# A minibinder against the molybdopterin synthase catalytic subunit

Our target was the molybdopterin synthase catalytic subunit from Desulfuromonadales, or possibly one domain of it: MVYVVKEPIRPEEMYEKLTKNTAGSVLLHYAVVKETPYNEAGTKGVEYCRNGDMETEMAGIIEQLKNRWQIEDALLIRRLGCLKTGEIISLIAVSSPNSADAFEACQYGISLLKKMTTFVKKERCGE

We began with this 88-residue minibinder: QKLLKEALEKLNPDDFDVKDVLDFLNKVPDDDSVIFHKNSKGNAFAIVVRDGEPSVKGLKGIKKVAEVEFKNKKTGKLSPVSIFKFVQ

Let me show you the site. A target strand ran from S25 to V32, with K34 in the loop beyond it. On one side lay a helix bearing E12 and Y15, and on the other a helix bearing S99, A100, F103, Q107, I110 and K114. The starting binder paired its first strand with the target strand and laid its second helix against target F103.

Every structure and outcome I will describe was computed, and none was measured in an assay. A script chose the substitutions, and each round was compared with the incumbent, the best design up to that point. Substitutions always refer to the binder.

## The first strand and the loop leading into it

Round 1 tried D31E/H37V, and predicted affinity held about level. Binder H37, in the first strand, had hydrogen-bonded to target Y15, touched T19 and paired its backbone with V26. Valine gave these up and settled against target F103, perhaps trading polar contacts for a comparable hydrophobic one. In the loop, E31 only grazed target K34. The starting design stayed.

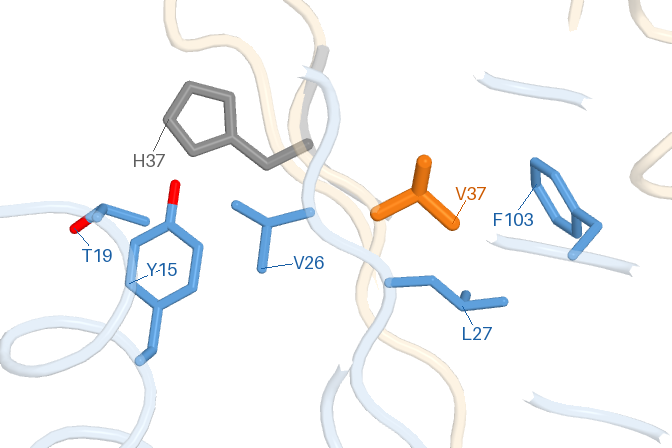
H37V is shown with target Y15, T19, V26, L27 and F103, with the old side chain gray, the new one orange and target residues blue, as in all close-ups. These views use one predicted model apiece and draw its polar contacts as dashes; some don't hold up in repeat predictions, and the text doesn't count them.

In round 2, P29A/D32T was neither superior nor inferior by the score. Both positions lay in the loop before the first strand. D32 had made a hydrogen bond to target H29 and a salt bridge to K34, whereas threonine merely brushed Y30 and A31. Alanine lost the proline's faint contacts with target K34 and K114. The aspartate's polar bonds thus seemed dispensable, but the pair was not kept.

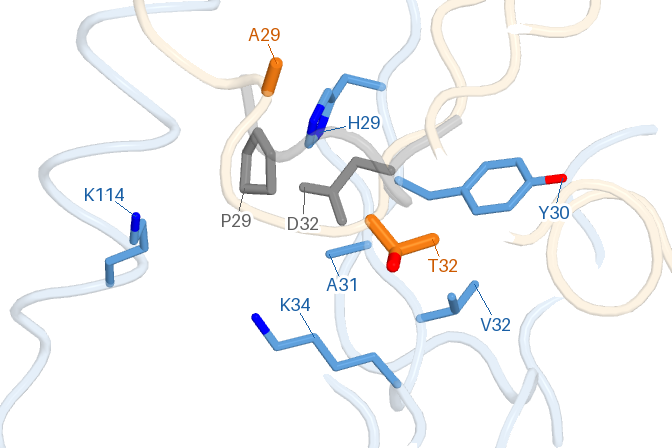
D32T and P29A are shown with target H29, Y30, A31, V32, K34 and K114.

S33F/H37L, in round 3, left the predicted stability of the complex essentially unchanged. Binder S33 had hydrogen-bonded to target Y30, backbone included, while phenylalanine leaned on H29. Leucine at 37 left target Y15, T19 and V26 for L27 and F103, and binder I35 also reached L27. Notice that a hydrophobic residue at 37 had again turned toward F103. The incumbent stood.

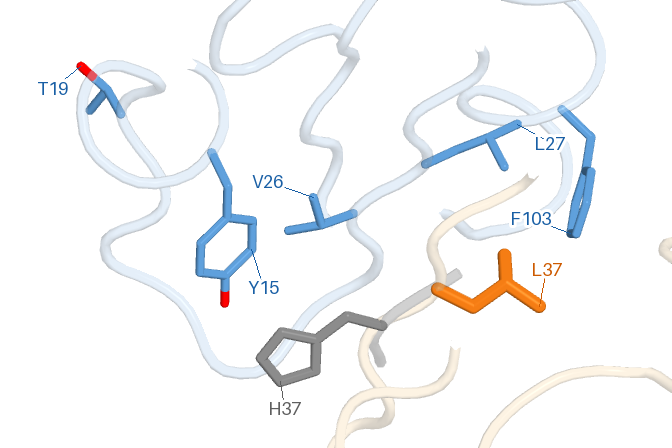
H37L is shown with target Y15, T19, V26, L27 and F103.

Round 4 brought D32P/N39S, and predicted affinity rose. Proline gave up the aspartate's hydrogen bond and salt bridge, but its backbone bonded to target V32 and it rested against V32 and K34. At the strand's other end, N39 had bonded to the backbone of target T22, while serine only skimmed G24 and S25. Proline may have stiffened the loop in a shape suited to pairing, though neither substitution was tested alone.

This became the incumbent, and its strand lay in a different register. Target L28 and V26, originally paired with binder I35 and H37, were now paired with F36 and K38.

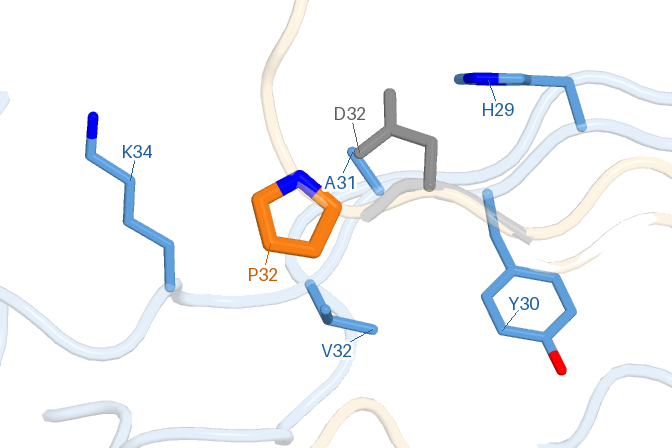
D32P is shown with target H29, Y30, A31, V32 and K34.

## The second helix, the mid-strand and the outer loops

With D20F/P54F in round 5, predicted affinity scarcely moved. In the second helix, D20 had touched target F103, and phenylalanine spread across S99 and A100 as well. Loop position 54, previously without a steady contact, reached target V32, T85 and G86. Binder V28 gained target Q107 and binder D31 a salt bridge to K114, while binder P32 stopped resting on target V32. The contacts did not explain why the added surface brought no gain, and we kept the incumbent.

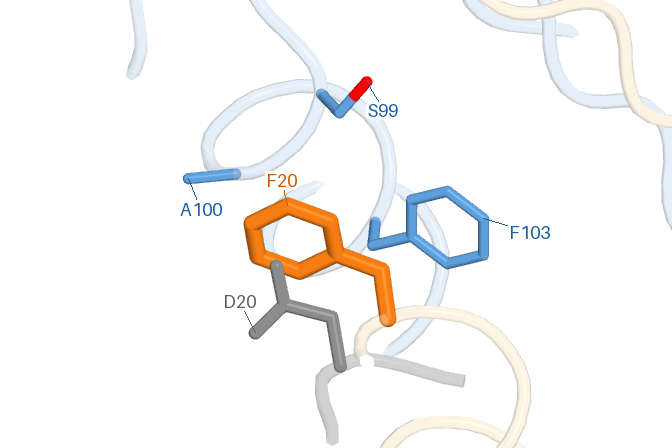
D20F is shown with target S99, A100 and F103.

Round 6, D17Q/F36N, was predicted to destabilize the complex severely, and the binder could not be placed reliably. Binder F36 had lain mid-strand against target Y15 and L28, its backbone bonded to L28. Asparagine is polar and a poor strand former, so it plausibly weakened this pairing. Loop residue D17 had only brushed target S99, but its share of the blame could not be separated. The pair was dropped.

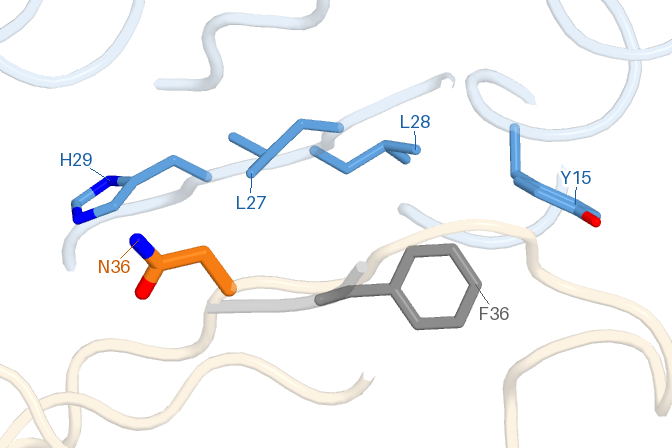
F36N is shown with target Y15, L27, L28 and H29.

For D15H/D51N in round 7, the score was effectively a tie. Histidine lost the faint contact of binder D15 with target S99, and N51 grazed target E35 just as the aspartate had. Removing these two negative charges from the outer loops seemed to matter little, and the incumbent remained.

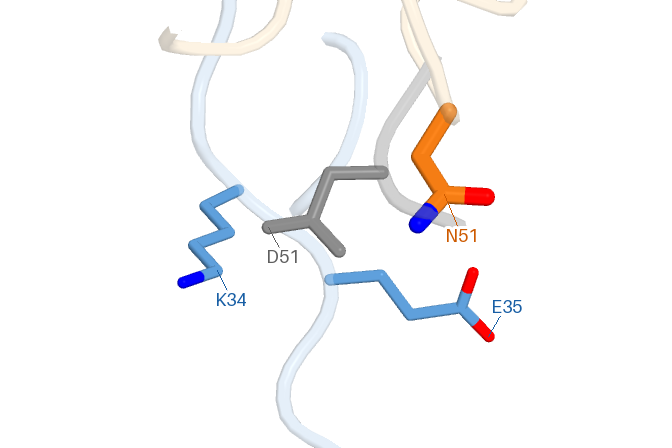
D51N is shown with target K34 and E35.

Predicted affinity fell steeply in round 8 with D17H/V56S, which yielded no trustworthy pose. Binder D17 had made only glancing contact with target S99, and binder V56 with Y30, so the interface did not account for this. Either loop residue might have supported the binder's own fold. Both replacements of D17 had now accompanied a collapse, though each had a partner. This variant was discarded too.

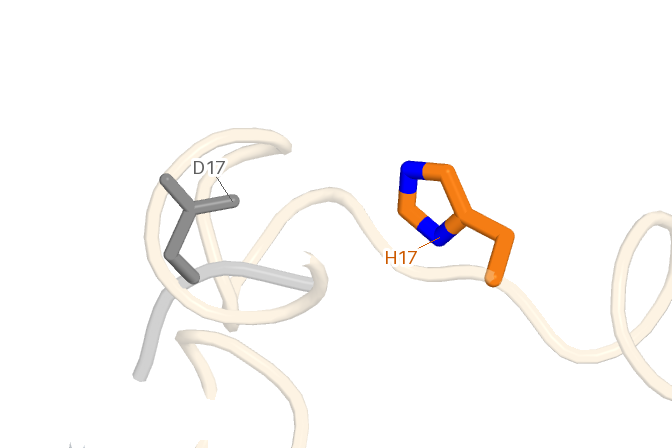
D17H is shown with the variant laid onto the earlier design's pose, with no target residue close enough to be drawn.

## Around target V32, F103 and L28

Round 9 tested V21W/P32W, which was far inferior by the score and had no dependable docked position. Binder V21 had rested on target F103 from the second helix, and binder P32 had held the loop against target V32 and K34. Tryptophan could have crowded either spot, and at 32 it also removed the proline's constraint on the backbone. We stayed with the incumbent.

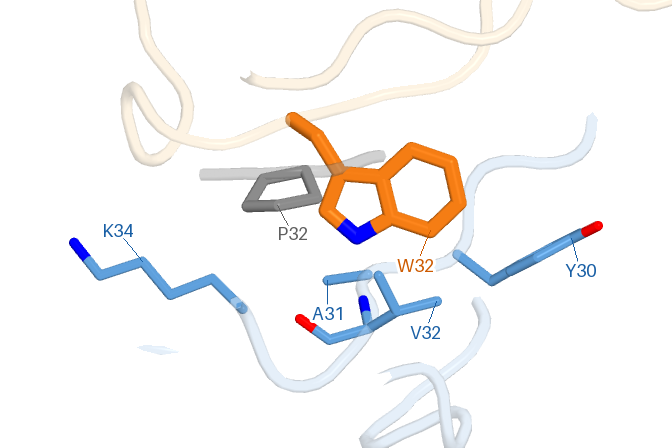
P32W is shown with target Y30, A31, V32 and K34.

In round 10, V21F/F36L was predicted neither to stabilize nor to destabilize the complex appreciably. Phenylalanine at 21 still met target F103. Leucine at 36 lost target Y15 but kept both the side-chain contact and the backbone bond with L28. Binder V28 gained target Q107 and I35 gained H29, while binder P32 eased off target V32. Set beside round 6, this suggested that position 36 needed a hydrophobic side chain, not necessarily a ring. The pair was not adopted.

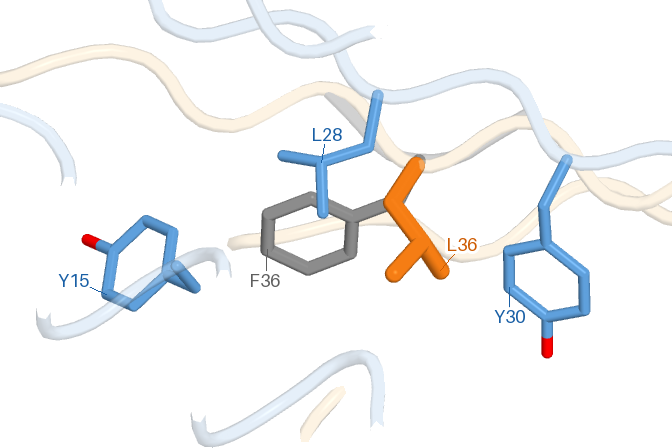
F36L is shown with target Y15, L28 and Y30.

P32M/K57G came in round 11, and predicted affinity dropped sharply. Methionine still touched target V32, but the backbone bond was gone, and binder D31 now made contact with target K34 in place of residue 32. Binder K57 had had no steady partner, and glycine there just grazed target P11 and Y30. The lost backbone bond was a plausible cause, although glycine could also have loosened its own loop. The incumbent held.

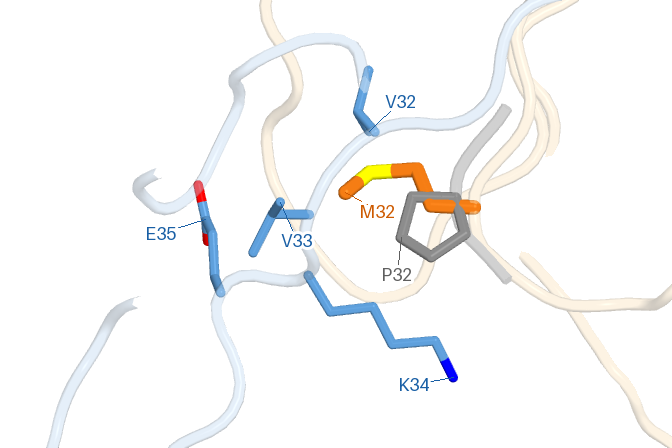
P32M is shown with target V32, V33, K34 and E35.

Round 12, K27L/P32L, was predicted to destabilize the complex greatly, leaving the pose unresolved. Binder K27 had lain against target Q107 from the second helix, and binder P32 had again been the link to target V32 and K34. Tryptophan, methionine and leucine at 32 had now all appeared in heavy losses. Each came with another substitution, but the pattern suggested that proline's geometry mattered more than its hydrophobicity. Proline stayed.

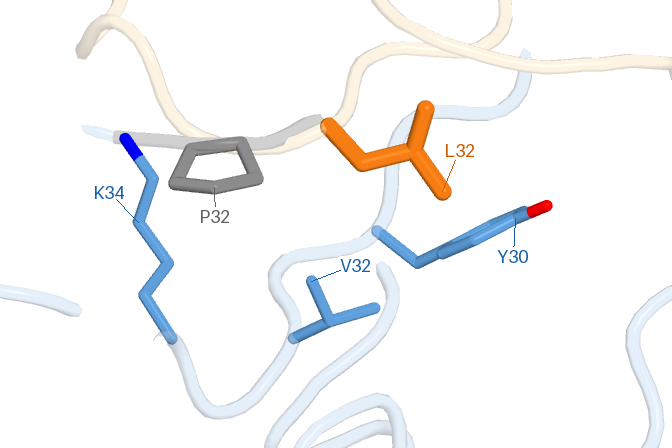
P32L is shown with target Y30, V32 and K34.

## The strand beside target V26

In round 13, P29A/K38P proved much inferior by the score, and the pose shifted. Binder K38 had paired its backbone with target V26. Proline has no amide hydrogen to donate, and it made only slight contact there. Nearby, binder H37 lost target F103 and binder S40 lost G24, as though the strand's end had peeled away. Alanine at 29 also gave up the proline's contacts with target I110 and K114, but it had been tolerated in round 2, so K38P was the likelier cause. Neither was kept.

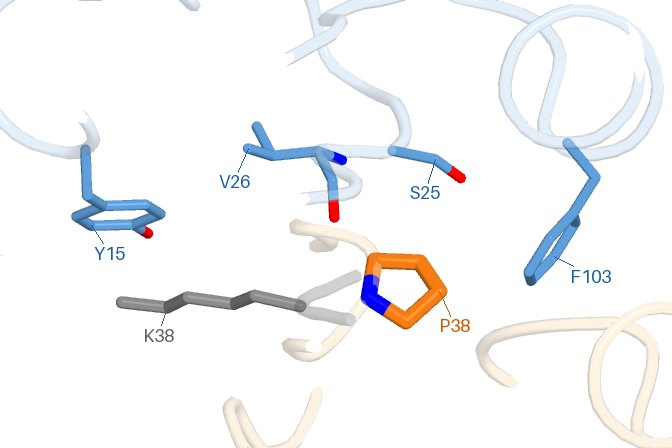
K38P is shown with target Y15, S25, V26 and F103.

Round 14 introduced K38V/N72S, which was predicted to stabilize the complex. Valine kept the backbone bond to target V26 and added a contact with Y15. Binder H37 gained target S25, V28 gained Q107 and D31 formed a salt bridge with K114, while binder P32 lost its packing against target V32. Position 72, in the third strand, had no steady target contact before or after. Valine favors strands and suits an aromatic neighbor, so it was the probable source of the gain, though it was not isolated. This pair entered the incumbent.

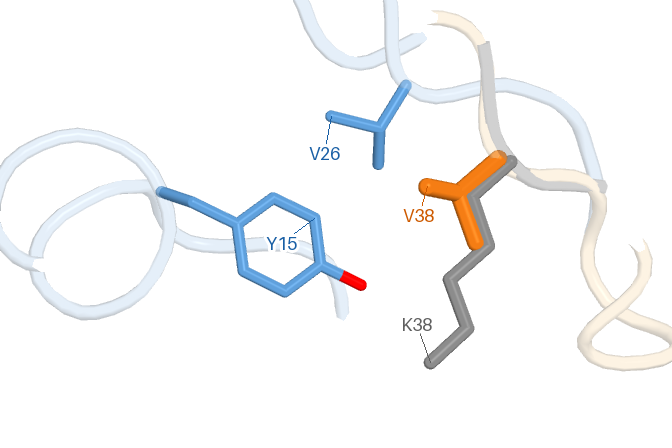
K38V is shown with target Y15 and V26.

## Around target H29

Predicted affinity stayed roughly the same in round 15, with P29K/S33G. Lysine lost the proline's contacts with target I110 and K114. Binder S33 had leaned on target H29, and glycine only skimmed Y30, A31 and V32. Neighbors may have compensated: binder V28 moved from target Q107 to H29, binder P32 regained target V32, and binder V56 reached E12. The incumbent was unchanged.

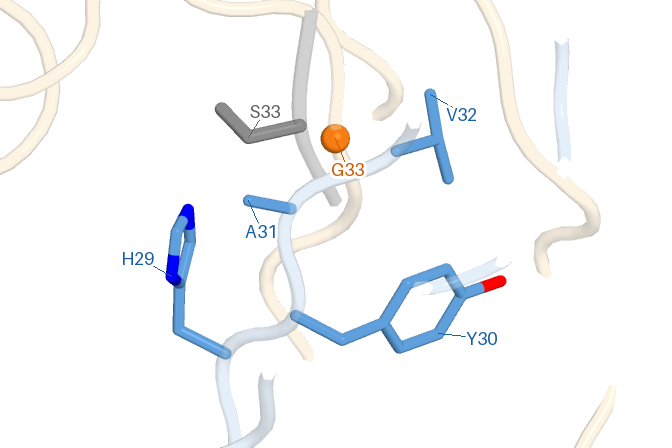
S33G is shown with target H29, Y30, A31 and V32.

Round 16 was F24Y/A66K, and predicted affinity fell a long way. Binder F24, in the second helix, had nestled among target H29, F103, C106, Q107 and I110. Tyrosine added L27 and a hydrogen bond to H29, but lost I110. Binder V28 gained target H29, binder H37 lost S25, and binder D20 drew away from A100 and the like charge of E104. The hydroxyl may have been costly to bury and nudged the helix aside. Position 66, in the third strand, had no steady target contact either way, but lysine could have disturbed the fold. The pair was rejected.

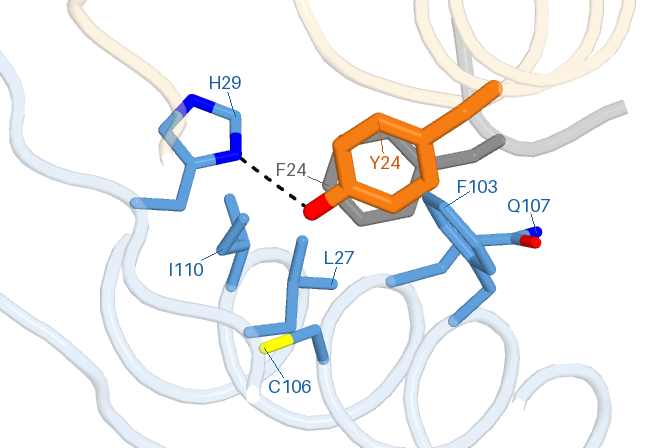
F24Y is shown with target L27, H29, F103, C106, Q107 and I110.

## The whole interface

The best design overall came from round 14 and carried D32P/K38V/N39S/N72S. It was far superior to the start by the score, and its interface was predicted with confidence.

Here is its sequence: QKLLKEALEKLNPDDFDVKDVLDFLNKVPDDPSVIFHVSSKGNAFAIVVRDGEPSVKGLKGIKKVAEVEFKSKKTGKLSPVSIFKFVQ

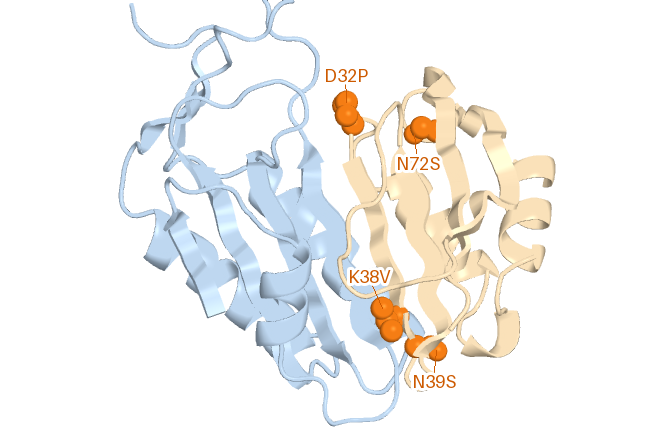
The whole final complex is shown with the target pale blue, the binder pale orange and the side chains that differ from the start as orange spheres.

So what did this target want? Above all, the predictions favored an unbroken strand pairing, with binder P32, V34, F36, V38 and S40 bonded through the backbone to target V32, Y30, L28, V26 and G24. They favored proline at 32, a hydrophobic residue such as phenylalanine or leucine at 36, and valine at 38 against target Y15.

On the helical side, they favored keeping phenylalanine at 24 in the pocket by target F103 and I110, and a hydrophobic residue at 21, where valine or phenylalanine served. Binder H37 also met F103, and D31 bridged to K114. Positions 29 and 33 were more forgiving, and extra aromatic surface at 20 and 54 brought no predicted gain.

The predictions argued against proline at 38, asparagine at 36, tyrosine at 24, large hydrophobic residues at 32 and replacing D17, with the caution that each was seen only alongside another substitution. Whether any of these designs really binds remains unknown.